User: Here is the target, a bacterial CoA-binding protein: MDNVERILREFRTIAVVGLSRDPSKAAHAIPARMQRAGFRIIPVNPHVESVLGEKSYASLEAVPFSVEVVLVFRPSEEAAAVAKEAVALGAKALWLQQGITSPEARTLAEAAGMLYVEDRCIGVERAAHGVVKS

And here is the starting 65-residue minibinder: MTAEEKVIEIAKKNYPEAYELYEKVMNSPDYTPSQRQLVEDKFFDAVEEKDPEAFKNFLRKNILK

Backbone model:
């Protein structure tokens, strides 16, 4: 079982770094569909107070509870910094959304024992694997 | 064959009109990578839900002008 399928089947709590409140953006629509499928979405965006009916946190460090997956909708050059925060938080997986890659983020995540995915759309992968959380 | 490729095969066979529209957007330089990402997500959702009309309506309302 590859990391994509493992992450989708094993975890349900996703902190989304760069979640947009603009419903016309992929960075909103994709997390919204993950939430509809039963994943718990924790928005992380310092410019948004709430979105998808959830409180938004200014940073991963500010999240006061455990998260399993860190999903990144930020430019590739920011991914390594997010990876460091995800490691410090004790996240189990780091997922860089479609179009986002970082050799450094991969090295950091894998060295910490995290499952790592980059350049894949989590919404497409969820639908393709038929994963639903109840 | 990947899970994504299996879904595309299903769509080509069962929803050829929706698949044709999907491919047109995905292969056109007129759309941004962000738009293509959104369209792909909606397409896979519609195939999962067996609702190709939802995808076509989404495109008309939000992507195709």
């Amino acid at each position: 079982m590859d990391n994509v399928e493992r992450i989708l089947r094993e975890f349900r709590t996703i902190a989304v770094v760069g979640l947009s409140r603009d419903p016309s953006k992929a960075a909103h629509a994709i997390p919204a569909r993950m939430q509809r499928a039963g994943f718990r979405i924790i928005p992380v965006n310092p410019h948004v107070e709430s979105v998808l009916g959830e409180k938004s946190y200014a940073s991963l460090e500010a999240v006061p509870f455990s998260v399993e997956v860190v999903l990144v909708f930020r430019p590739s050059e920011e991914a390594a910094a997010v990876a460091k925060e995800a490691v410090a938080l004790g996240a189990k997986a780091l997922w860089l959304q479609q179009g986002i890659t970082s050799p450094e983020a991969r090295t950091l995540a894998e060295a910490a024992g995290m499952l790592y995915v980059e350049d894949r759309c989590i919404g497409v992968e969820r639908a393709a694997h038929g994963v639903v959380k109840s | 064959m990947t899970a994504e490729e299996k879904v595309i095969e299903i769509a080509k066979k069962n929803y050829p009109e929706a698949y044709e529209l999907y491919e047109k957007v995905m292969n056109s330089p007129d759309y941004t990578p962000s738009q293509r990402q959104l369209v792909e997500d909606k397409f896979f959702d519609a195939v999962e839900e067996k609702d190709p009309e939802a995808f076509k309506n989404f495109l008309r309302k939000n992507i195709l002008k």

Where do they meet?

Expert: The binder's third helix lies across target Ala26, Ile30, Arg33, Gln97, Gln98 and the helical stretch from Val124 to Ala128. Its first helix rests near target Ala128 and His129. All structures and effects on binding here are computed by a model, not measured.

User: What does Ala3Pro do in the first trial?

Expert: By the model, it makes binding less likely. Binder Ala3 sits against target Ala128 and His129, while the proline variant cannot be placed reliably, leaving the cause unclear. The starting design remains the parent, the best so far, on which each trial builds.

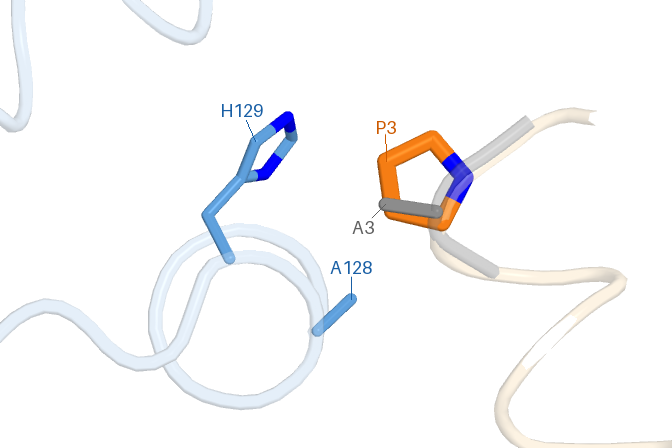
Ala3Pro laid onto the parent's pose near target Ala128 and His129, with the old side chain gray, the new one orange and target residues blue. In every panel, a dashed line is a polar contact in that particular model; a bond that most other predictions lack is treated as absent in the text.

User: And Asp41Thr, in the third helix?

Expert: The model finds this far more likely to bind, and it becomes the parent. Binder Asp41 touches target Ile30 and forms a salt bridge with Arg33. Threonine keeps the Ile30 contact, and binder Glu49 now pairs with Arg33. An uncharged residue probably suits the hydrophobic Ile30 better, while other acids serve the arginine.

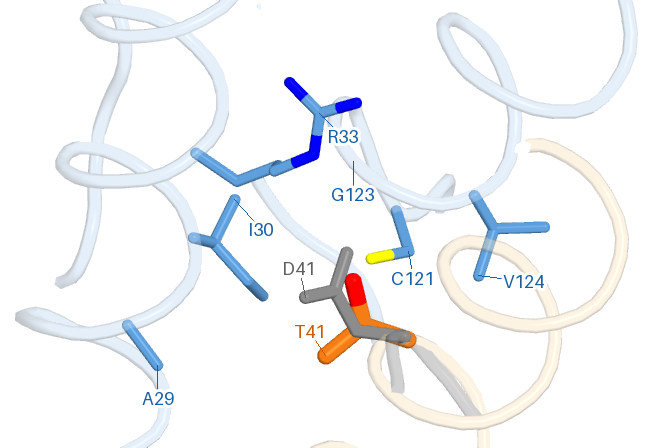
Asp41Thr with target Ile30 and Arg33.

User: How does Ala3Pro fare on this parent?

Expert: The predicted chance of binding is about the same, so alanine stays. Proline keeps the contacts with target Ala128 and His129. It often fits at the start of a helix, though here its effect evidently depends on the rest of the design.

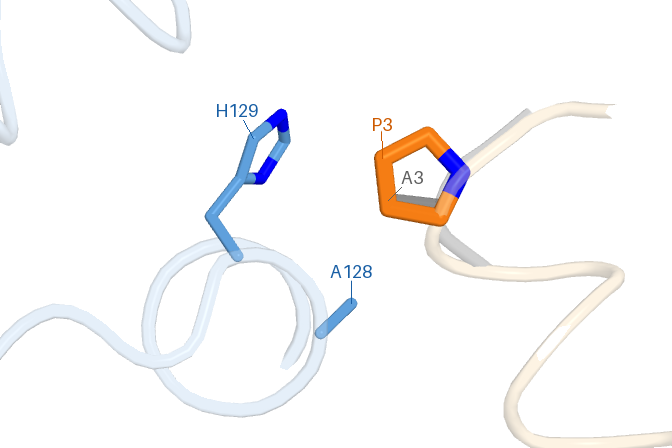
Ala3Pro beside target Ala128 and His129.

User: What about Glu49Gln?

Expert: Binding becomes far less likely, by the model, and the substitution is dropped. Binder Glu49 forms a salt bridge with target Arg33, and with glutamine no dependable pose emerges. The two side chains are similar in size, which suggests that the charge matters.

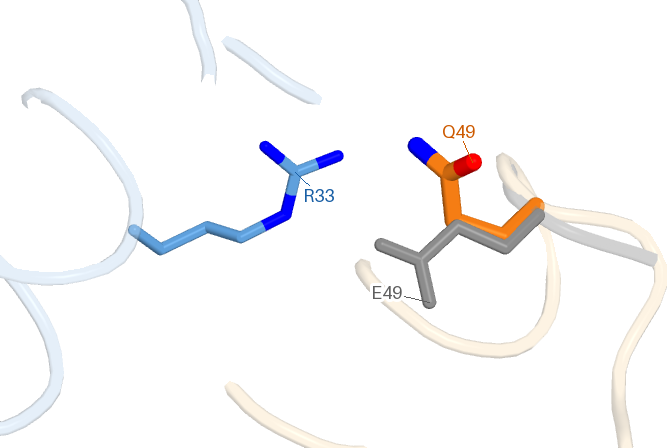
Glu49Gln laid onto the parent's pose near target Arg33.

User: What happens with Gln37Tyr?

Expert: It is far less likely to bind, by the model. Binder Gln37 nestles among target Ala26, Ile30 and Gln98 and hydrogen-bonds to Gln97. The tyrosine variant has no trustworthy placement, perhaps because a rigid ring is too bulky here. Glutamine stays.

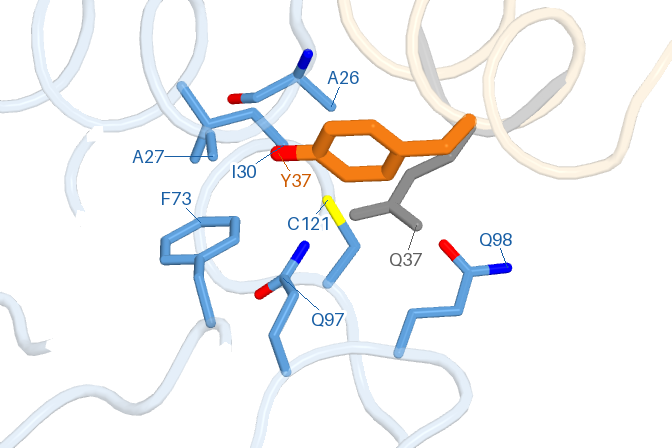
Gln37Tyr laid onto the parent's pose among target Ala26, Ile30, Gln97 and Gln98.

User: And Gln37Leu?

Expert: The model rates this far less likely to bind as well, so it is set aside. Leucine cannot make glutamine's hydrogen bond to target Gln97, and its branched shape may fit poorly. With the pose uncertain, these explanations cannot be separated.

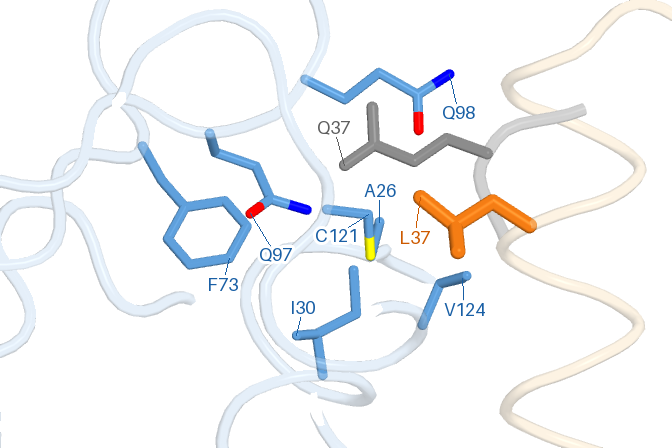
Gln37Leu with target Ala26, Ile30, Gln97 and Gln98.

User: What does Glu48Asp do?

Expert: It lowers the predicted likelihood of binding, and the parent stands. Binder Glu48 forms salt bridges with target Arg33 and Arg126 and leans on Ala127. Aspartate keeps all of these, so the contacts alone do not explain the loss. Its shorter reach may give poorer geometry.

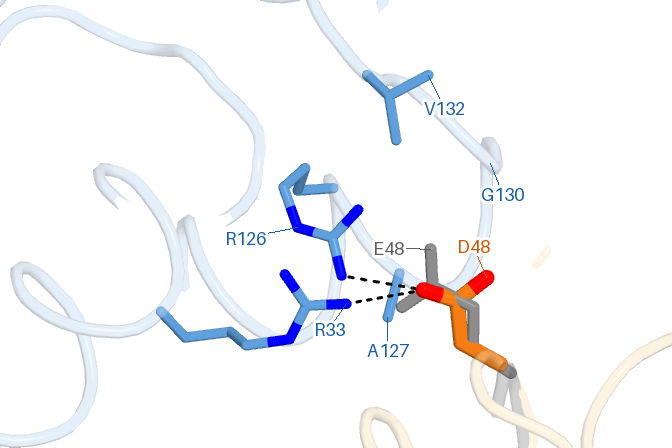
Glu48Asp with target Arg33, Arg126 and Ala127.

User: How about Ala3Ser with Glu4Asn?

Expert: The pair is less likely to bind, by the model, and neither is kept. Serine preserves alanine's contacts with target Ala128 and His129. Binder Glu4 pairs with target Arg120, touches Ala128 and lies near the like-charged Glu125; asparagine trades all that for a hydrogen bond to Glu125. Either substitution could be responsible.

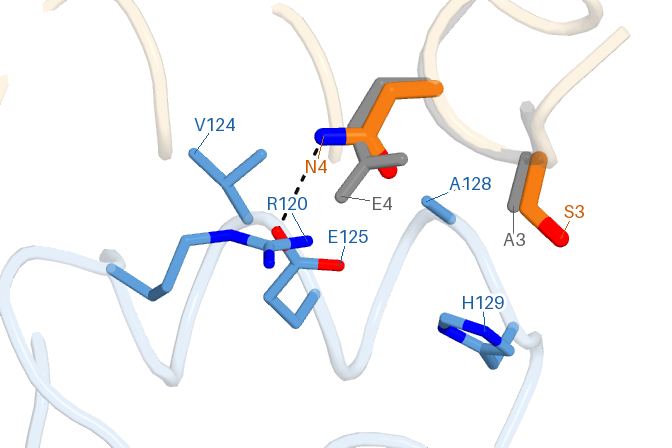
Ala3Ser and Glu4Asn near target Arg120, Glu125, Ala128 and His129.

User: And Ala3Tyr?

Expert: The model makes binding far less likely, so alanine remains. Where binder Ala3 fits against target Ala128 and His129, tyrosine leaves the complex without a reliable arrangement. There is probably too little room for a large ring.

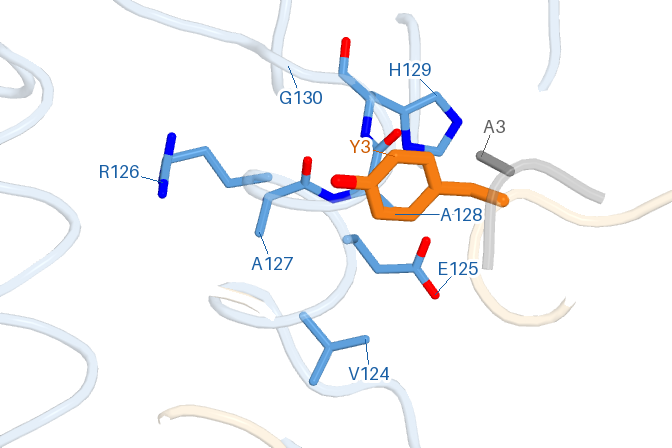
Ala3Tyr laid onto the parent's pose near target Ala128 and His129.

User: What comes of Gln37Leu with Glu48Ala?

Expert: This variant is far less likely to bind, by the model, and is discarded. It removes the groups that bond to target Gln97, Arg33 and Arg126, and its pose is unresolved. Gln37Leu alone already causes a large predicted loss, so the trial says little about Glu48Ala.

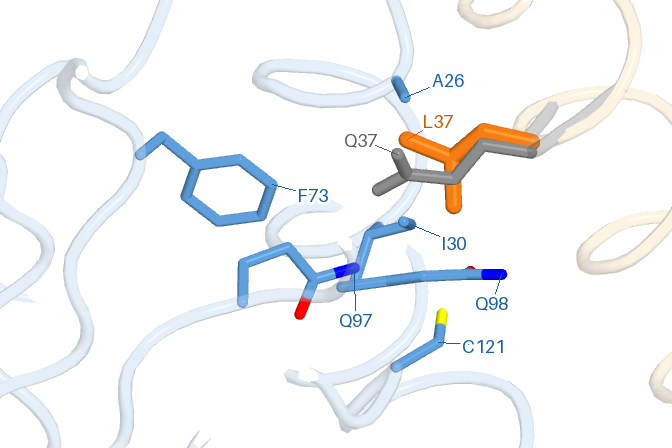
Gln37Leu laid onto the parent's pose near target Ile30, Gln97 and Gln98.

User: What about Glu48His alone?

Expert: The predicted chance of binding falls sharply, and glutamate stays. Histidine offers no negative charge to replace the salt bridges with target Arg33 and Arg126, and the model settles on no clear pose. A spot flanked by arginines seems to call for an acid.

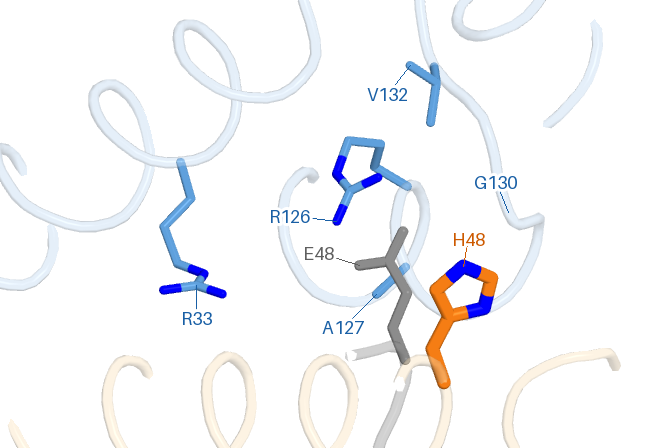
Glu48His with target Arg33, Arg126 and Ala127.

User: How do Glu4Thr and Asp30Lys fare together?

Expert: They make the design more likely to bind, by the model, and both enter the parent. Binder Thr4 gives up the salt bridge to target Arg120 and only grazes Val124, Glu125 and Ala128, but it removes a negative charge beside Glu125. Binder position 30, in a loop, has no lasting target contact with either residue. Relieved repulsion might help, though neither substitution can be credited alone.

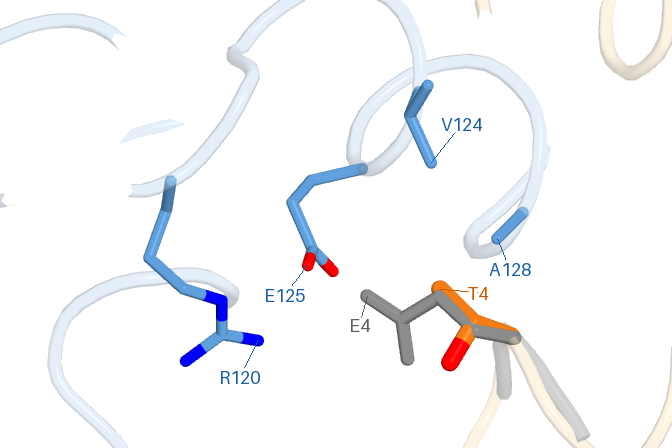
Glu4Thr near target Arg120, Val124, Glu125 and Ala128.

User: And Leu38Trp with Glu48Ser?

Expert: By the model, these are far less likely to bind, and both are dropped. Binder Leu38 skims target Ser24, Ala26 and Ala29, whereas tryptophan presses on Ser24 and Ala29. Serine exchanges Glu48's salt bridges for a hydrogen bond to the backbone of target Ala127. Binder Ser34 gains a bond to the Ala26 backbone and Thr41 reaches Gly123, but Gln37 and Thr41 both leave Ile30. Losing the acid is a plausible cause, although tryptophan may contribute.

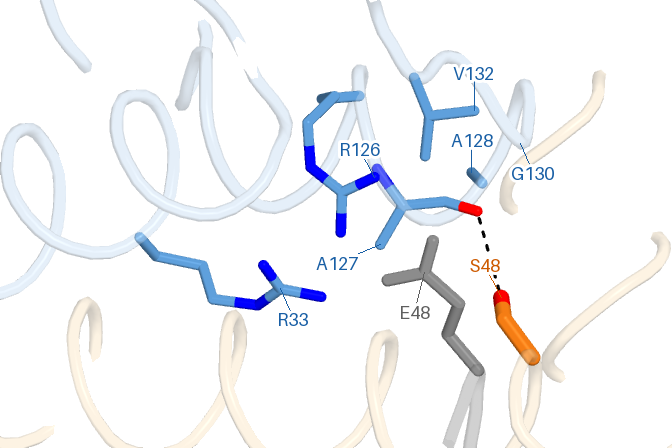
Glu48Ser with target Arg33, Arg126 and Ala127.

User: What does Thr41Phe do?

Expert: Binding is more likely, by the model, and this becomes the parent. Binder Thr41 touches target Ile30, while phenylalanine spreads across Ala29, Ile30, Arg33 and Gly123. The ring appears to fill a largely nonpolar hollow left by the small alanine and glycine. That seems to outweigh losing binder Gln37's contact with Ile30 and binder Asp45's salt bridge to Arg126.

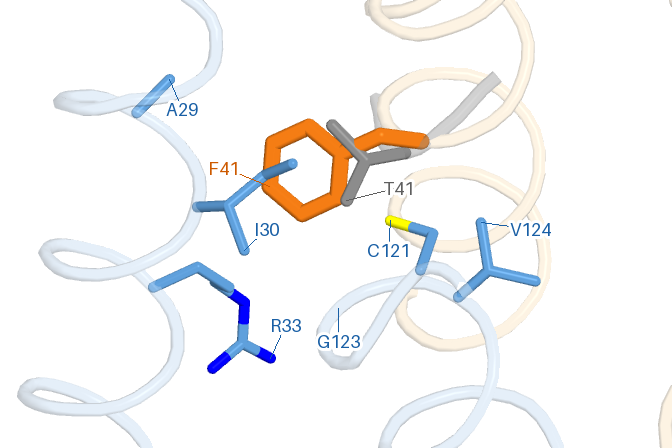
Thr41Phe among target Ala29, Ile30, Arg33 and Gly123.

User: What if Thr4Glu restores the original residue?

Expert: The model sees about the same likelihood of binding, so threonine stays. Both residues touch target Ala128, and glutamate brings back the Arg120 salt bridge along with the like charge near Glu125. These may cancel, which cautions against crediting the earlier gain to Glu4Thr alone.

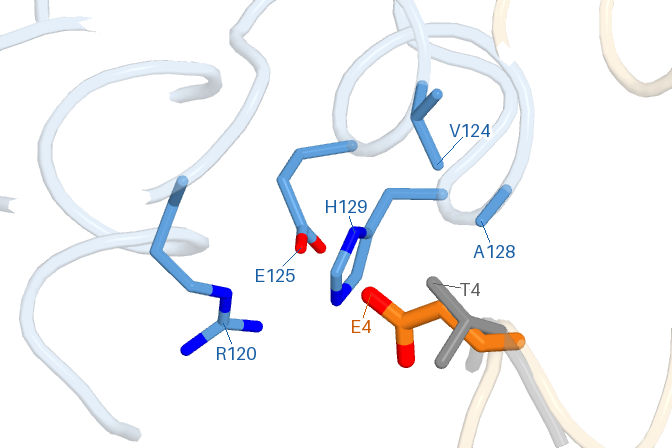
Thr4Glu near target Arg120, Glu125 and Ala128.

User: And Lys24Glu with Asn57Asp?

Expert: Binding is about as likely as before, by the model, and neither is adopted. These positions, in the binder's second and fourth helices, make no persistent target contact before or after, which fits the lack of change.

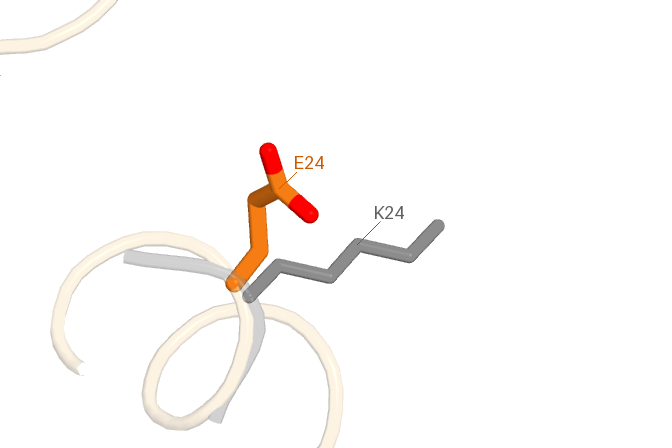
Lys24Glu, with no target residue close enough to be drawn.

User: What about Ala3Pro with Gln37Met?

Expert: The predicted chance of binding is essentially unchanged, and the parent is retained. Proline keeps alanine's contacts with target Ala128 and His129. Methionine loses glutamine's hydrogen bond to Gln97 and its contact with Ala26, but lies against Gln97 and Gln98. So that bond seems dispensable in this design. A flexible, unbranched chain may be what counts, though leucine and tyrosine were tried on a different parent.

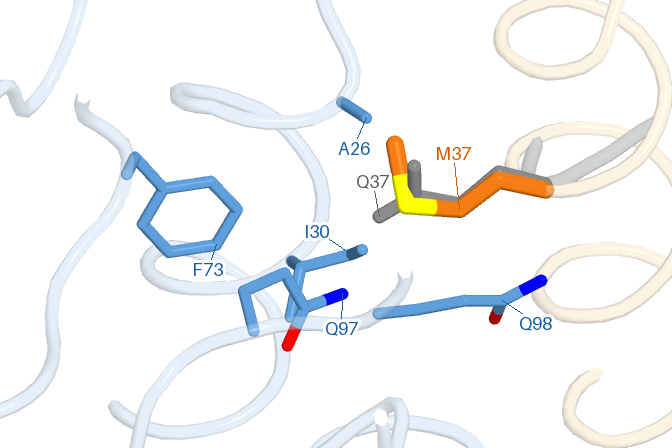
Gln37Met with target Ala26, Gln97 and Gln98.

User: Which design is best overall?

Expert: The one carrying Glu4Thr, Asp30Lys and Asp41Phe, the last reached by way of threonine. By the model, it is far more likely to bind than the start, and its interface is predicted with confidence.

Its sequence is: MTATEKVIEIAKKNYPEAYELYEKVMNSPKYTPSQRQLVEFKFFDAVEEKDPEAFKNFLRKNILK

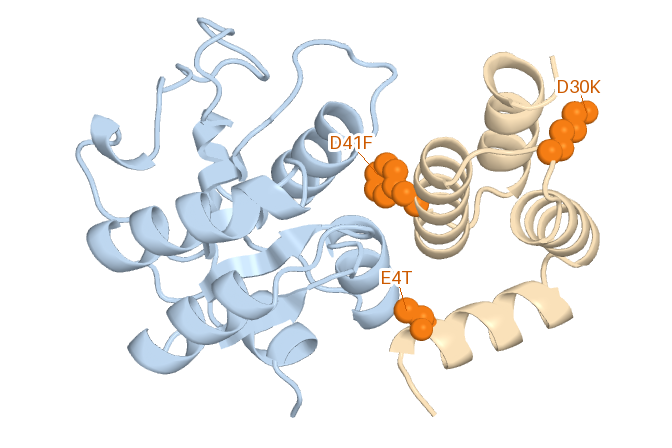
The whole final complex, with the target pale blue, the binder pale orange and side chains that differ from the start as orange spheres.

User: What does this target want from a binder?

Expert: The predictions favor a helix with a hydrophobic center and acids alongside. At binder position 41, phenylalanine does best of those tried, covering target Ala29, Ile30, Arg33 and Gly123. Glutamates are favored at binder 48, facing target Arg33 and Arg126, and at 49, facing Arg33. Binder 37 suits glutamine, or apparently methionine, beside target Gln97 and Gln98. Binder 3 needs to stay compact against target Ala128 and His129, while 4 accepts threonine or glutamate. Binder Val7, Glu40 and Phe44 cover target Val124 and Ala128, and binder Asp45 pairs with Arg33, but these are untested.

The predictions argue against aspartate at 41, shortening the acid at 48, removing the charge at 48 or 49, leucine or tyrosine at 37, and a large ring at 3.